The starting design is a 73-residue minibinder that lays two helices, joined by an acidic loop, against the helices of the flagellar protein FliJ from Alteromonadaceae. Every structure and effect described here is predicted, and none rests on a binding measurement.

Target sequence: MNKQLQLVAEIEKGKEDDLALKFAQAKQDLQKQHEKLEGLEQFQRDYMTTVIESGKKGLSSSGFQRLQSFISQLDLACSQQRENIQKAEKVVEQRRALWLQQQRKRKSIEAVIDKQQKKHALRMQRQEQVLADEFANNIAARRLQST

Starting design: MSRREDREALLEVLKKFVQRAVRYVNKFGGPDDDDDGDSDDDDDDDSSIIEILLMLAPAMAEFIEEIEEEEED

Modelled complex:
């Protein structure tokens, strides 16, 4: 009984470790998505104002409209990346919740094991006391007979 | 300032912008970069962003060439 419960605890610890790995992988993926957005925003920030102001002075109306279209497509890419980050954040939270749920399950099983071990230790202590009392009685009985 | 000087400044910025877009695509968009083996989710969203930049960079390069041809008046 206790050996089988210890095996269950080990299996549940393995599941917890697998979920911790998946949670860590999701966090790493979220960080990569943030780095992509930073790169895109740096494009946008470094060039947009200068390109628009220079373009007004140097281009025909159709040339300026093409320039605005390029900048609008970059804005679209940033919007799409922000949606990717929101999706990745949801995955991180889902995996965190699964990992914590599994951790609670493993700790619950370990608490049962600890309680059973304490009960067994108390029974063994009581049994040792009974045997010690019986030994002392036998020694006292032998002393009385010798005399 | 002259129309010619404004146009030359614009061309310089647009050429740098194309170079940065190409570097971004190379850093984040290669099939070699993102295979860690956890792609159960088929994350085509990253591909969409890279596809937009792959279309934008050549279109901007063509626009740069058009501006350069107008300069030869």
């Amino acid at each position: 009984m206790n050996k089988q419960l210890q095996l269950v605890a080990e299996i549940e610890k393995g599941k917890e470790d697998d979920l911790a790995l998946k949670f860590a992988q999701a966090k790493q993926d979220l960080q990569k998505q943030h780095e992509k957005l930073e790169g895109l925003e740096q494009f946008q920030r470094d060039y947009m104002t200068t390109v628009i102001e220079s373009g007004k002075k140097g281009l025909s109306s159709s040339g300026f409209q093409r320039l605005q279209s390029f900048i609008s497509q970059l804005d679209l890419a940033c919007s799409q990346q922000r949606e990717n980050i929101q999706k990745a954040e949801k995955v991180v939270e889902q995996r965190r919740a699964l990992w914590l749920q599994q951790q609670r399950k493993r700790k619950s099983i370990e608490a049962v094991i600890d309680k059973q071990q304490k009960k067994h230790a108390l029974r063994m202590q009581r049994q040792e006391q009974v045997l010690a009392d019986e030994f002392a009685n036998n020694i006292a009985a032998r002393r009385l007979q010798s005399t | 300032m002259s129309r010619r000087e404004d146009r030359e400044a614009l061309l310089e910025v647009l050429k740098k912008f194309v170079q940065r877009a190409v570097r971004y695509v190379n850093k984040f968009g290669g099939p070699d970069d993102d295979d860690d083996g956890d792609s159960d989710d088929d994350d085509d969203d990253d591909s969409s962003i890279i596809e937009i930049l792959l279309m934008l960079a050549p279109a901007m390069a063509e626009f740069i060439e058009e501006i350069e041809e107008e300069e030869e008046d």

The binder's first helix runs along target Phe43, Tyr47 and Val51, while its second covers target Phe70 and reaches toward Gln80. Salt bridges flank this largely nonpolar core. Each round alters the template, the best design so far; residues are the binder's unless assigned to the target.

The first round combines Tyr24Leu, Ser48Gln and Glu66Asp. Tyr24 touches target Lys36 and Leu40 and hydrogen-bonds to the Lys36 backbone, Ser48 grazes target Gln80, and Glu66 pairs with target Arg66. Predicted binding is greatly improved, and the variant becomes the template. Leu24 settles against target Gly39 and Phe43, Gln48 meets target Gln80, and Asp66 keeps the salt bridge. Leucine may suit this nonpolar patch better, though no change is isolated.

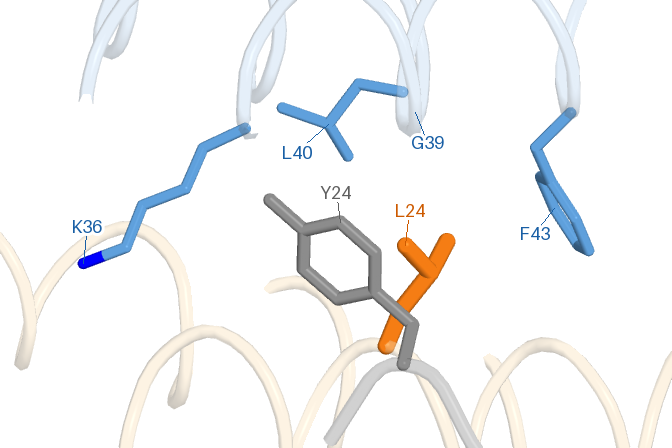
Tyr24Leu near target Lys36, Gly39, Leu40 and Phe43, with the old side chain gray, the new orange and the target blue. The close-ups each come from a single predicted structure, whose polar contacts are dashed; only those that persist from model to model count as bonds in the text.

Round two brings Arg20Ile, Phe63Trp and Ile67Ala. Arg20 lies on target Phe43 and pairs with target Asp46; Phe63 and Ile67 share target Leu59. The computed verdict is much weaker binding. No reliable pose emerges, perhaps because a salt bridge disappears while the Leu59 patch is both crowded and undercut.

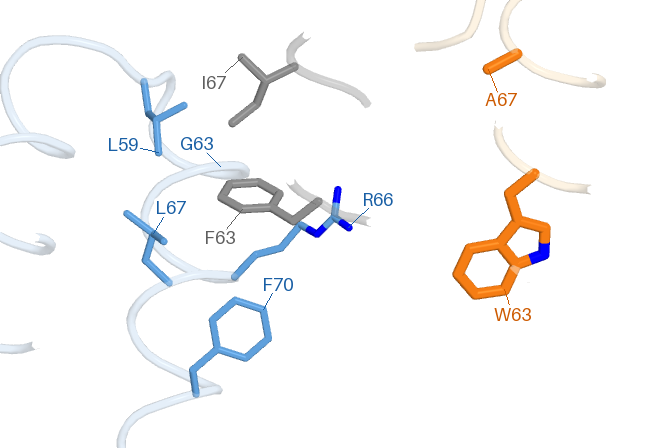
Phe63Trp and Ile67Ala, overlaid on the template's pose, near target Leu59, Arg66 and Phe70.

Round three tests Phe17Glu, Arg20His and Ile52Leu. Phe17 and Arg20 share target Phe43 and Asp46, while Ile52 contacts target Gln73, Leu76 and Ala77. The variant is expected to bind far worse, and its placement is uncertain. Glutamate would bring negative charge to a mostly nonpolar site beside target Asp46.

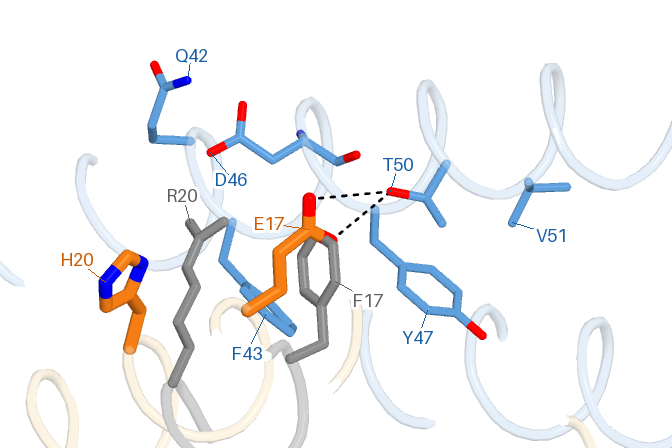
Phe17Glu and Arg20His near target Phe43, Asp46 and Tyr47.

In round four, Arg7Ser, Arg20Tyr and Asp66Arg alter a contact with target Gly58 and the salt bridges to target Asp46 and Arg66. By the model's reckoning, this is a much weaker binder, with no dependable pose. Both ion pairs are forfeited, and the new arginine would probably repel target Arg66.

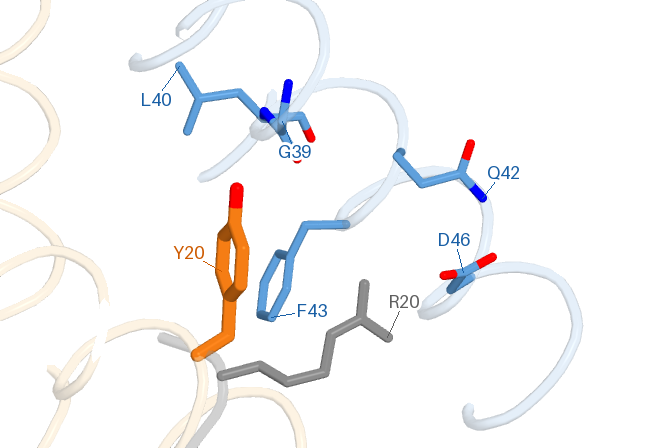
Arg20Tyr, overlaid on the template's pose, near target Phe43 and Asp46.

Round five applies Val13Gly, Phe17Leu and Ala59Val, at residues touching target Thr50 and Val51, the Phe43 patch, and Phe70, respectively. Predicted affinity declines sharply, leaving the binding mode unresolved. Glycine removes a side chain and tends to loosen helices, while leucine may lack the reach needed at position 17.

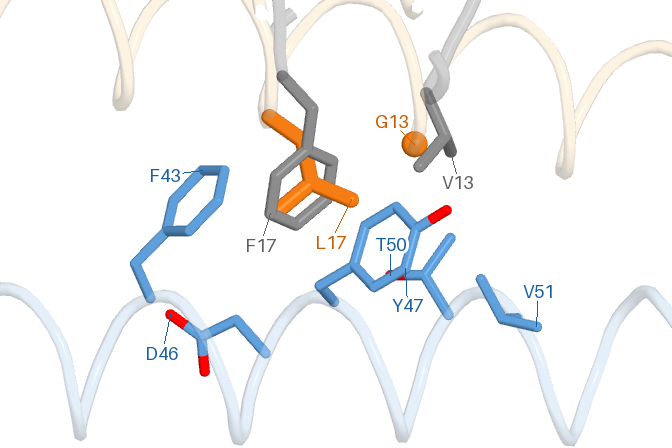
Phe17Leu and Val13Gly near target Phe43, Tyr47, Thr50 and Val51.

Round six introduces Phe17Met, Asp42Thr and Asp66Ser. Phe17 spans target Phe43, Asp46, Tyr47 and Val51, Asp42 has no steady partner, and Asp66 pairs with target Arg66. Modelled binding is improved, and all three changes carry forward. Met17 keeps most of those neighbours, exchanging target Val51 for Thr50, and Ser66 trades the salt bridge for hydrogen bonds to target Ser61 and the Ser62 backbone. Long, flexible methionine may fit the site well, though the credit cannot be divided.

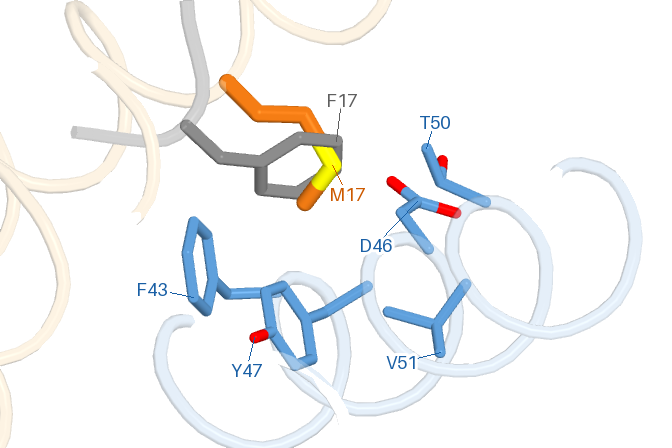
Phe17Met near target Phe43, Asp46, Tyr47, Thr50 and Val51.

Round seven makes Asp38Ser, Ala59Met and Met60Glu. Asp38 has no lasting target contact, Ala59 touches target Arg66 and Phe70, and Met60 touches target Tyr47 and Leu67. The prediction is stronger binding, so this becomes the template. Met59 adds target Leu67 to its contacts, while Ser38 and Glu60 hold no steady ones. Position 59 may be the better place from which to cover this hydrophobic patch.

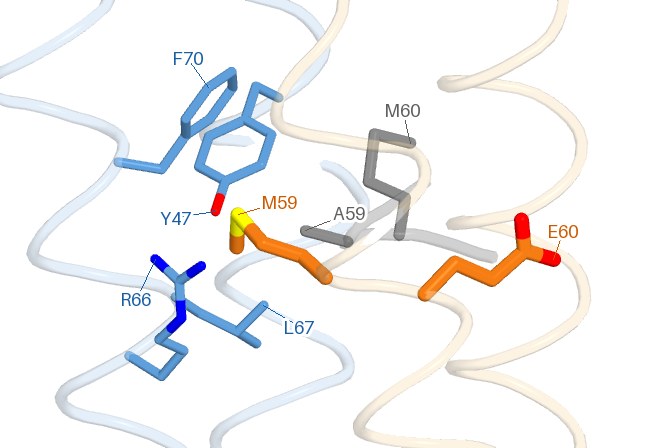
Ala59Met and Met60Glu near target Tyr47, Arg66, Leu67 and Phe70.

Round eight joins Pro31Glu and Gly37Asn, at loop positions without steady partners, to Ile52Met. Ile52 now nestles among target Phe70, Gln73, Leu74, Leu76 and Ala77. The variant is expected to bind much less well, and the template stands. Met52 retains only target Gln73, suggesting that isoleucine's branched shape matters, although the loop changes, still without contacts, could contribute.

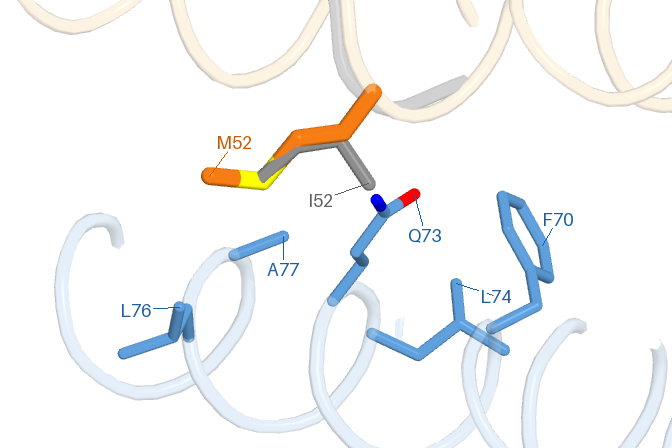
Ile52Met near target Phe70, Gln73, Leu74, Leu76 and Ala77.

Round nine tries Arg7Lys, Arg20Pro and Asp45Leu. The arginines meet target Gly58 and the Phe43–Asp46 site, respectively, and Asp45 touches target Asn84 and pairs with Lys87. The model judges this a weaker binder. The pose shifts: Lys7 disengages, Pro20 keeps only target Phe43, and Leu45 moves to target Ala77, Gln80 and Gln81. The new packing apparently cannot offset two lost salt bridges and a proline within a helix.

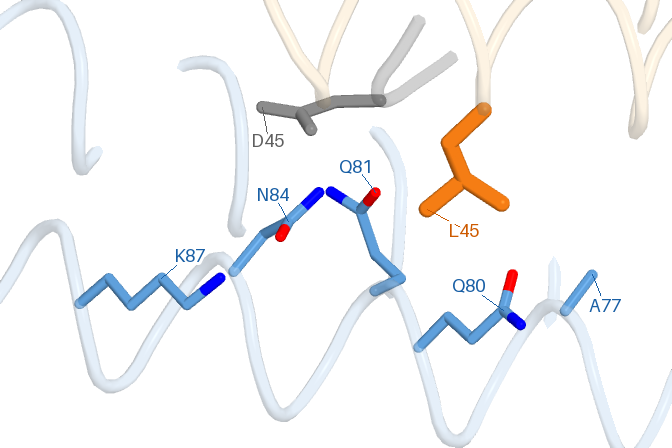
Asp45Leu near target Ala77, Gln80, Gln81, Asn84 and Lys87.

In round ten, Met17Lys, Phe28Asp and Met59Phe replace residues resting on target Phe43 and Tyr47, Lys36 and Leu40, and Leu67 and Phe70, respectively. Computed affinity falls steeply, and no convincing complex forms. Placing two charges on nonpolar packing sites is a plausible cause.

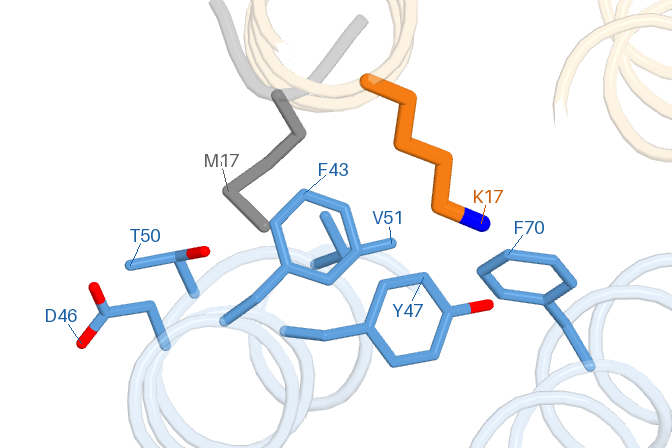
Met17Lys, overlaid on the template's pose, near target Phe43, Asp46, Tyr47 and Val51.

Round eleven combines Arg3Ala, Leu14Ile and Leu53Asn. Arg3 brushes target Leu59 and Ser60, Leu14 meets target Val51, and Leu53 lies against target Leu40 and Phe43. Predicted binding is severely impaired, with no trustworthy pose. Polar asparagine is probably a poor partner for those two hydrophobic side chains.

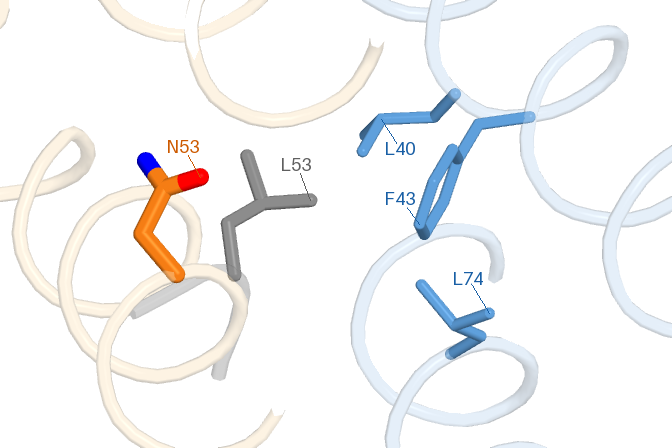
Leu53Asn near target Leu40, Phe43 and Leu74.

Round twelve tests Val13Leu, Arg20Tyr and Glu62Tyr. Val13 touches target Thr50 and Val51, while Arg20 and Glu62 pair with target Asp46 and Arg66. The computed verdict is far weaker binding, and the binder's position is undetermined. Neutral tyrosines cannot replace either ion pair, which may explain the loss.

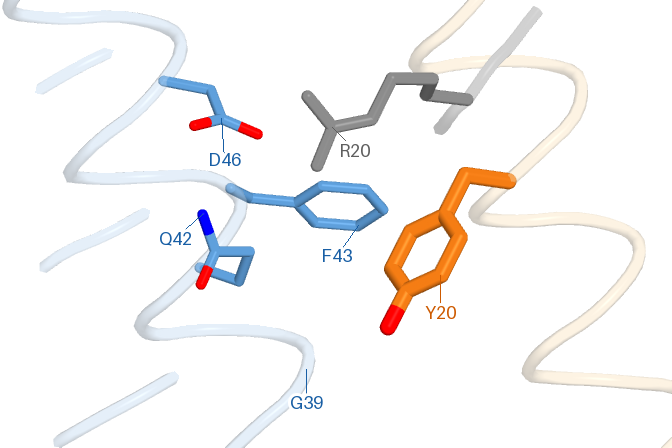
Arg20Tyr near target Gly39, Gln42, Phe43 and Asp46.

Round thirteen brings Arg7Gly, Lys27Gln and Asp46Glu. Arg7 contacts target Gly58; Lys27 skims target Lys36, with which the binder's Asp46 forms a salt bridge. The variant is expected to bind far worse and finds no clear placement. Glycine may weaken the helix, or glutamate overreach, but the contacts do not settle this.

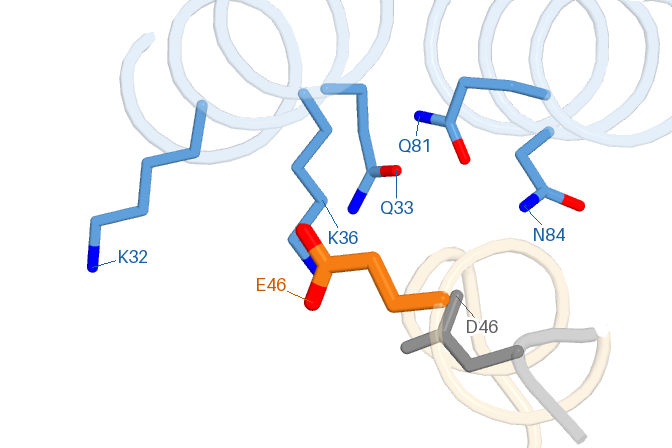
Asp46Glu, overlaid on the template's pose, near target Lys32, Gln33 and Lys36.

Round fourteen applies Gly37Asn in the loop, Asp45Ala at the partner of target Lys87, and Ile52Glu at the residue nestled beside target Leu74. By the model's reckoning, binding is much weaker, with no credible pose. Burying a carboxylate in isoleucine's place would likely be costly, on top of a lost salt bridge.

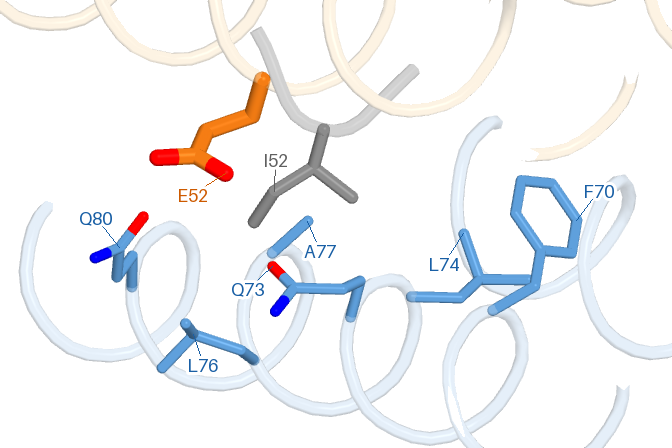
Ile52Glu near target Phe70, Leu74, Leu76 and Ala77.

Round fifteen makes Asp33Leu, Asp45Ala and Phe63Leu. Asp33 has no steady partner, Asp45 pairs with target Lys87, and Phe63 covers target Leu59, Arg66 and Leu67. Predicted affinity declines. Leu33 remains unengaged, Ala45 only grazes target Asn84, and Leu63 scarcely reaches target Leu59, so the smaller side chains appear to give up useful interactions.

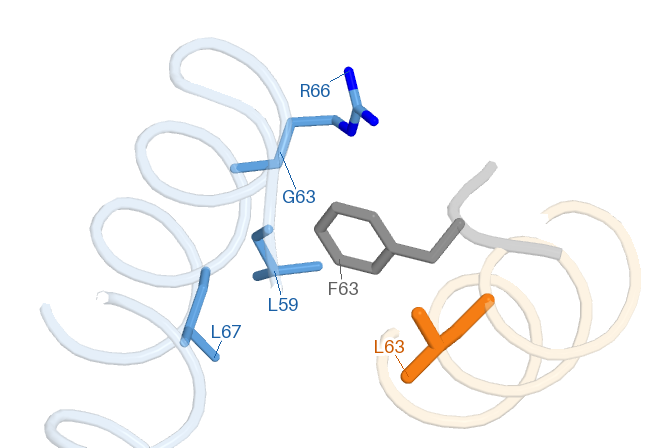
Phe63Leu near target Leu59, Gly63, Arg66 and Leu67.

Round sixteen introduces Asp6Lys, Arg20Lys and Gly37Asn. Asp6 lies against target Lys57, Arg20 engages target Phe43 and Asp46, and Gly37 has no regular contact. Modelled binding is greatly impaired. Yet Lys6 still touches target Lys57, Lys20 keeps target Phe43 and the salt bridge, and Asn37 stays free. These contacts explain little; repulsion from target Lys57, loss of arginine's broad charged group and loop strain are all possible.

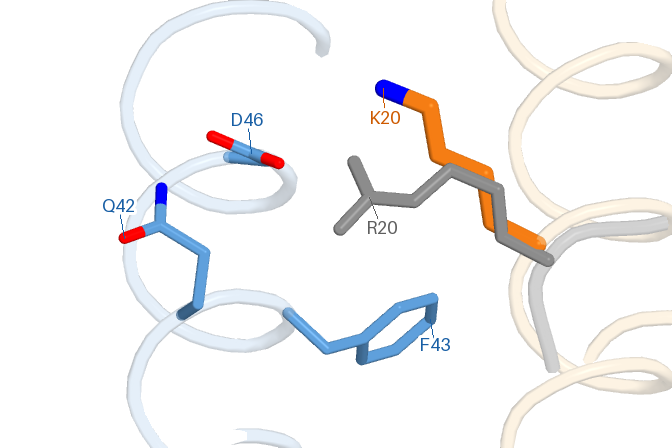
Arg20Lys near target Gln42, Phe43 and Asp46.

Round seventeen tries Met17Glu, Leu24Asn and Phe28Tyr. Met17 and Leu24 share target Phe43, and Phe28 touches target Lys36, Leu40 and Gln81. The prediction is much weaker binding, without a settled pose. All three changes add polarity, probably undermining the hydrophobic core.

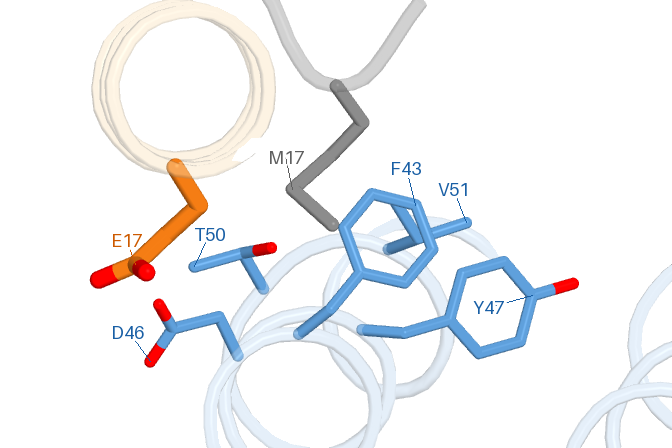
Met17Glu, overlaid on the template's pose, near target Phe43, Asp46 and Tyr47.

The best design is therefore the template from round seven, carrying Phe17Met, Tyr24Leu, Asp38Ser, Asp42Thr, Ser48Gln, Ala59Met, Met60Glu and Glu66Ser. It is predicted to bind far better than the start, through a confidently modelled interface.

Final design: MSRREDREALLEVLKKMVQRAVRLVNKFGGPDDDDDGSSDDTDDDDSQIIEILLMLAPMEAEFIESIEEEEED

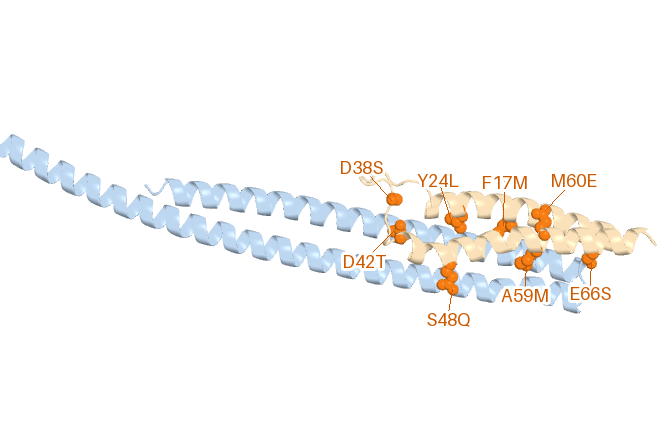
The whole final complex, with the target pale blue, the binder pale orange and side chains differing from the start as orange spheres.

The predictions favor continuous hydrophobic cover of this target, although grouped changes leave each individual preference an inference. On the first helix, Leu10, Val13, Met17, Leu24 and Phe28 follow the target from Leu59 past Val51 and Phe43 to Leu40. On the second, Leu53 meets target Leu40 and Phe43, branched Ile52 fits beside target Leu74, and long Met59 and aromatic Phe63 cover target Leu67 and its neighbours.

Around this core, the predictions favor complementary charges: arginine at position 20 for target Asp46, and acidic residues at 45, 46 and 62 for target Lys87, Lys36 and Arg66. They disfavor charged or polar side chains at 17, 24, 52 and 53, a smaller residue at 63, and glycine or proline within the first helix. Even conservative replacements of Arg20 or Ile52 appear only in variants predicted to bind worse, so both are best retained.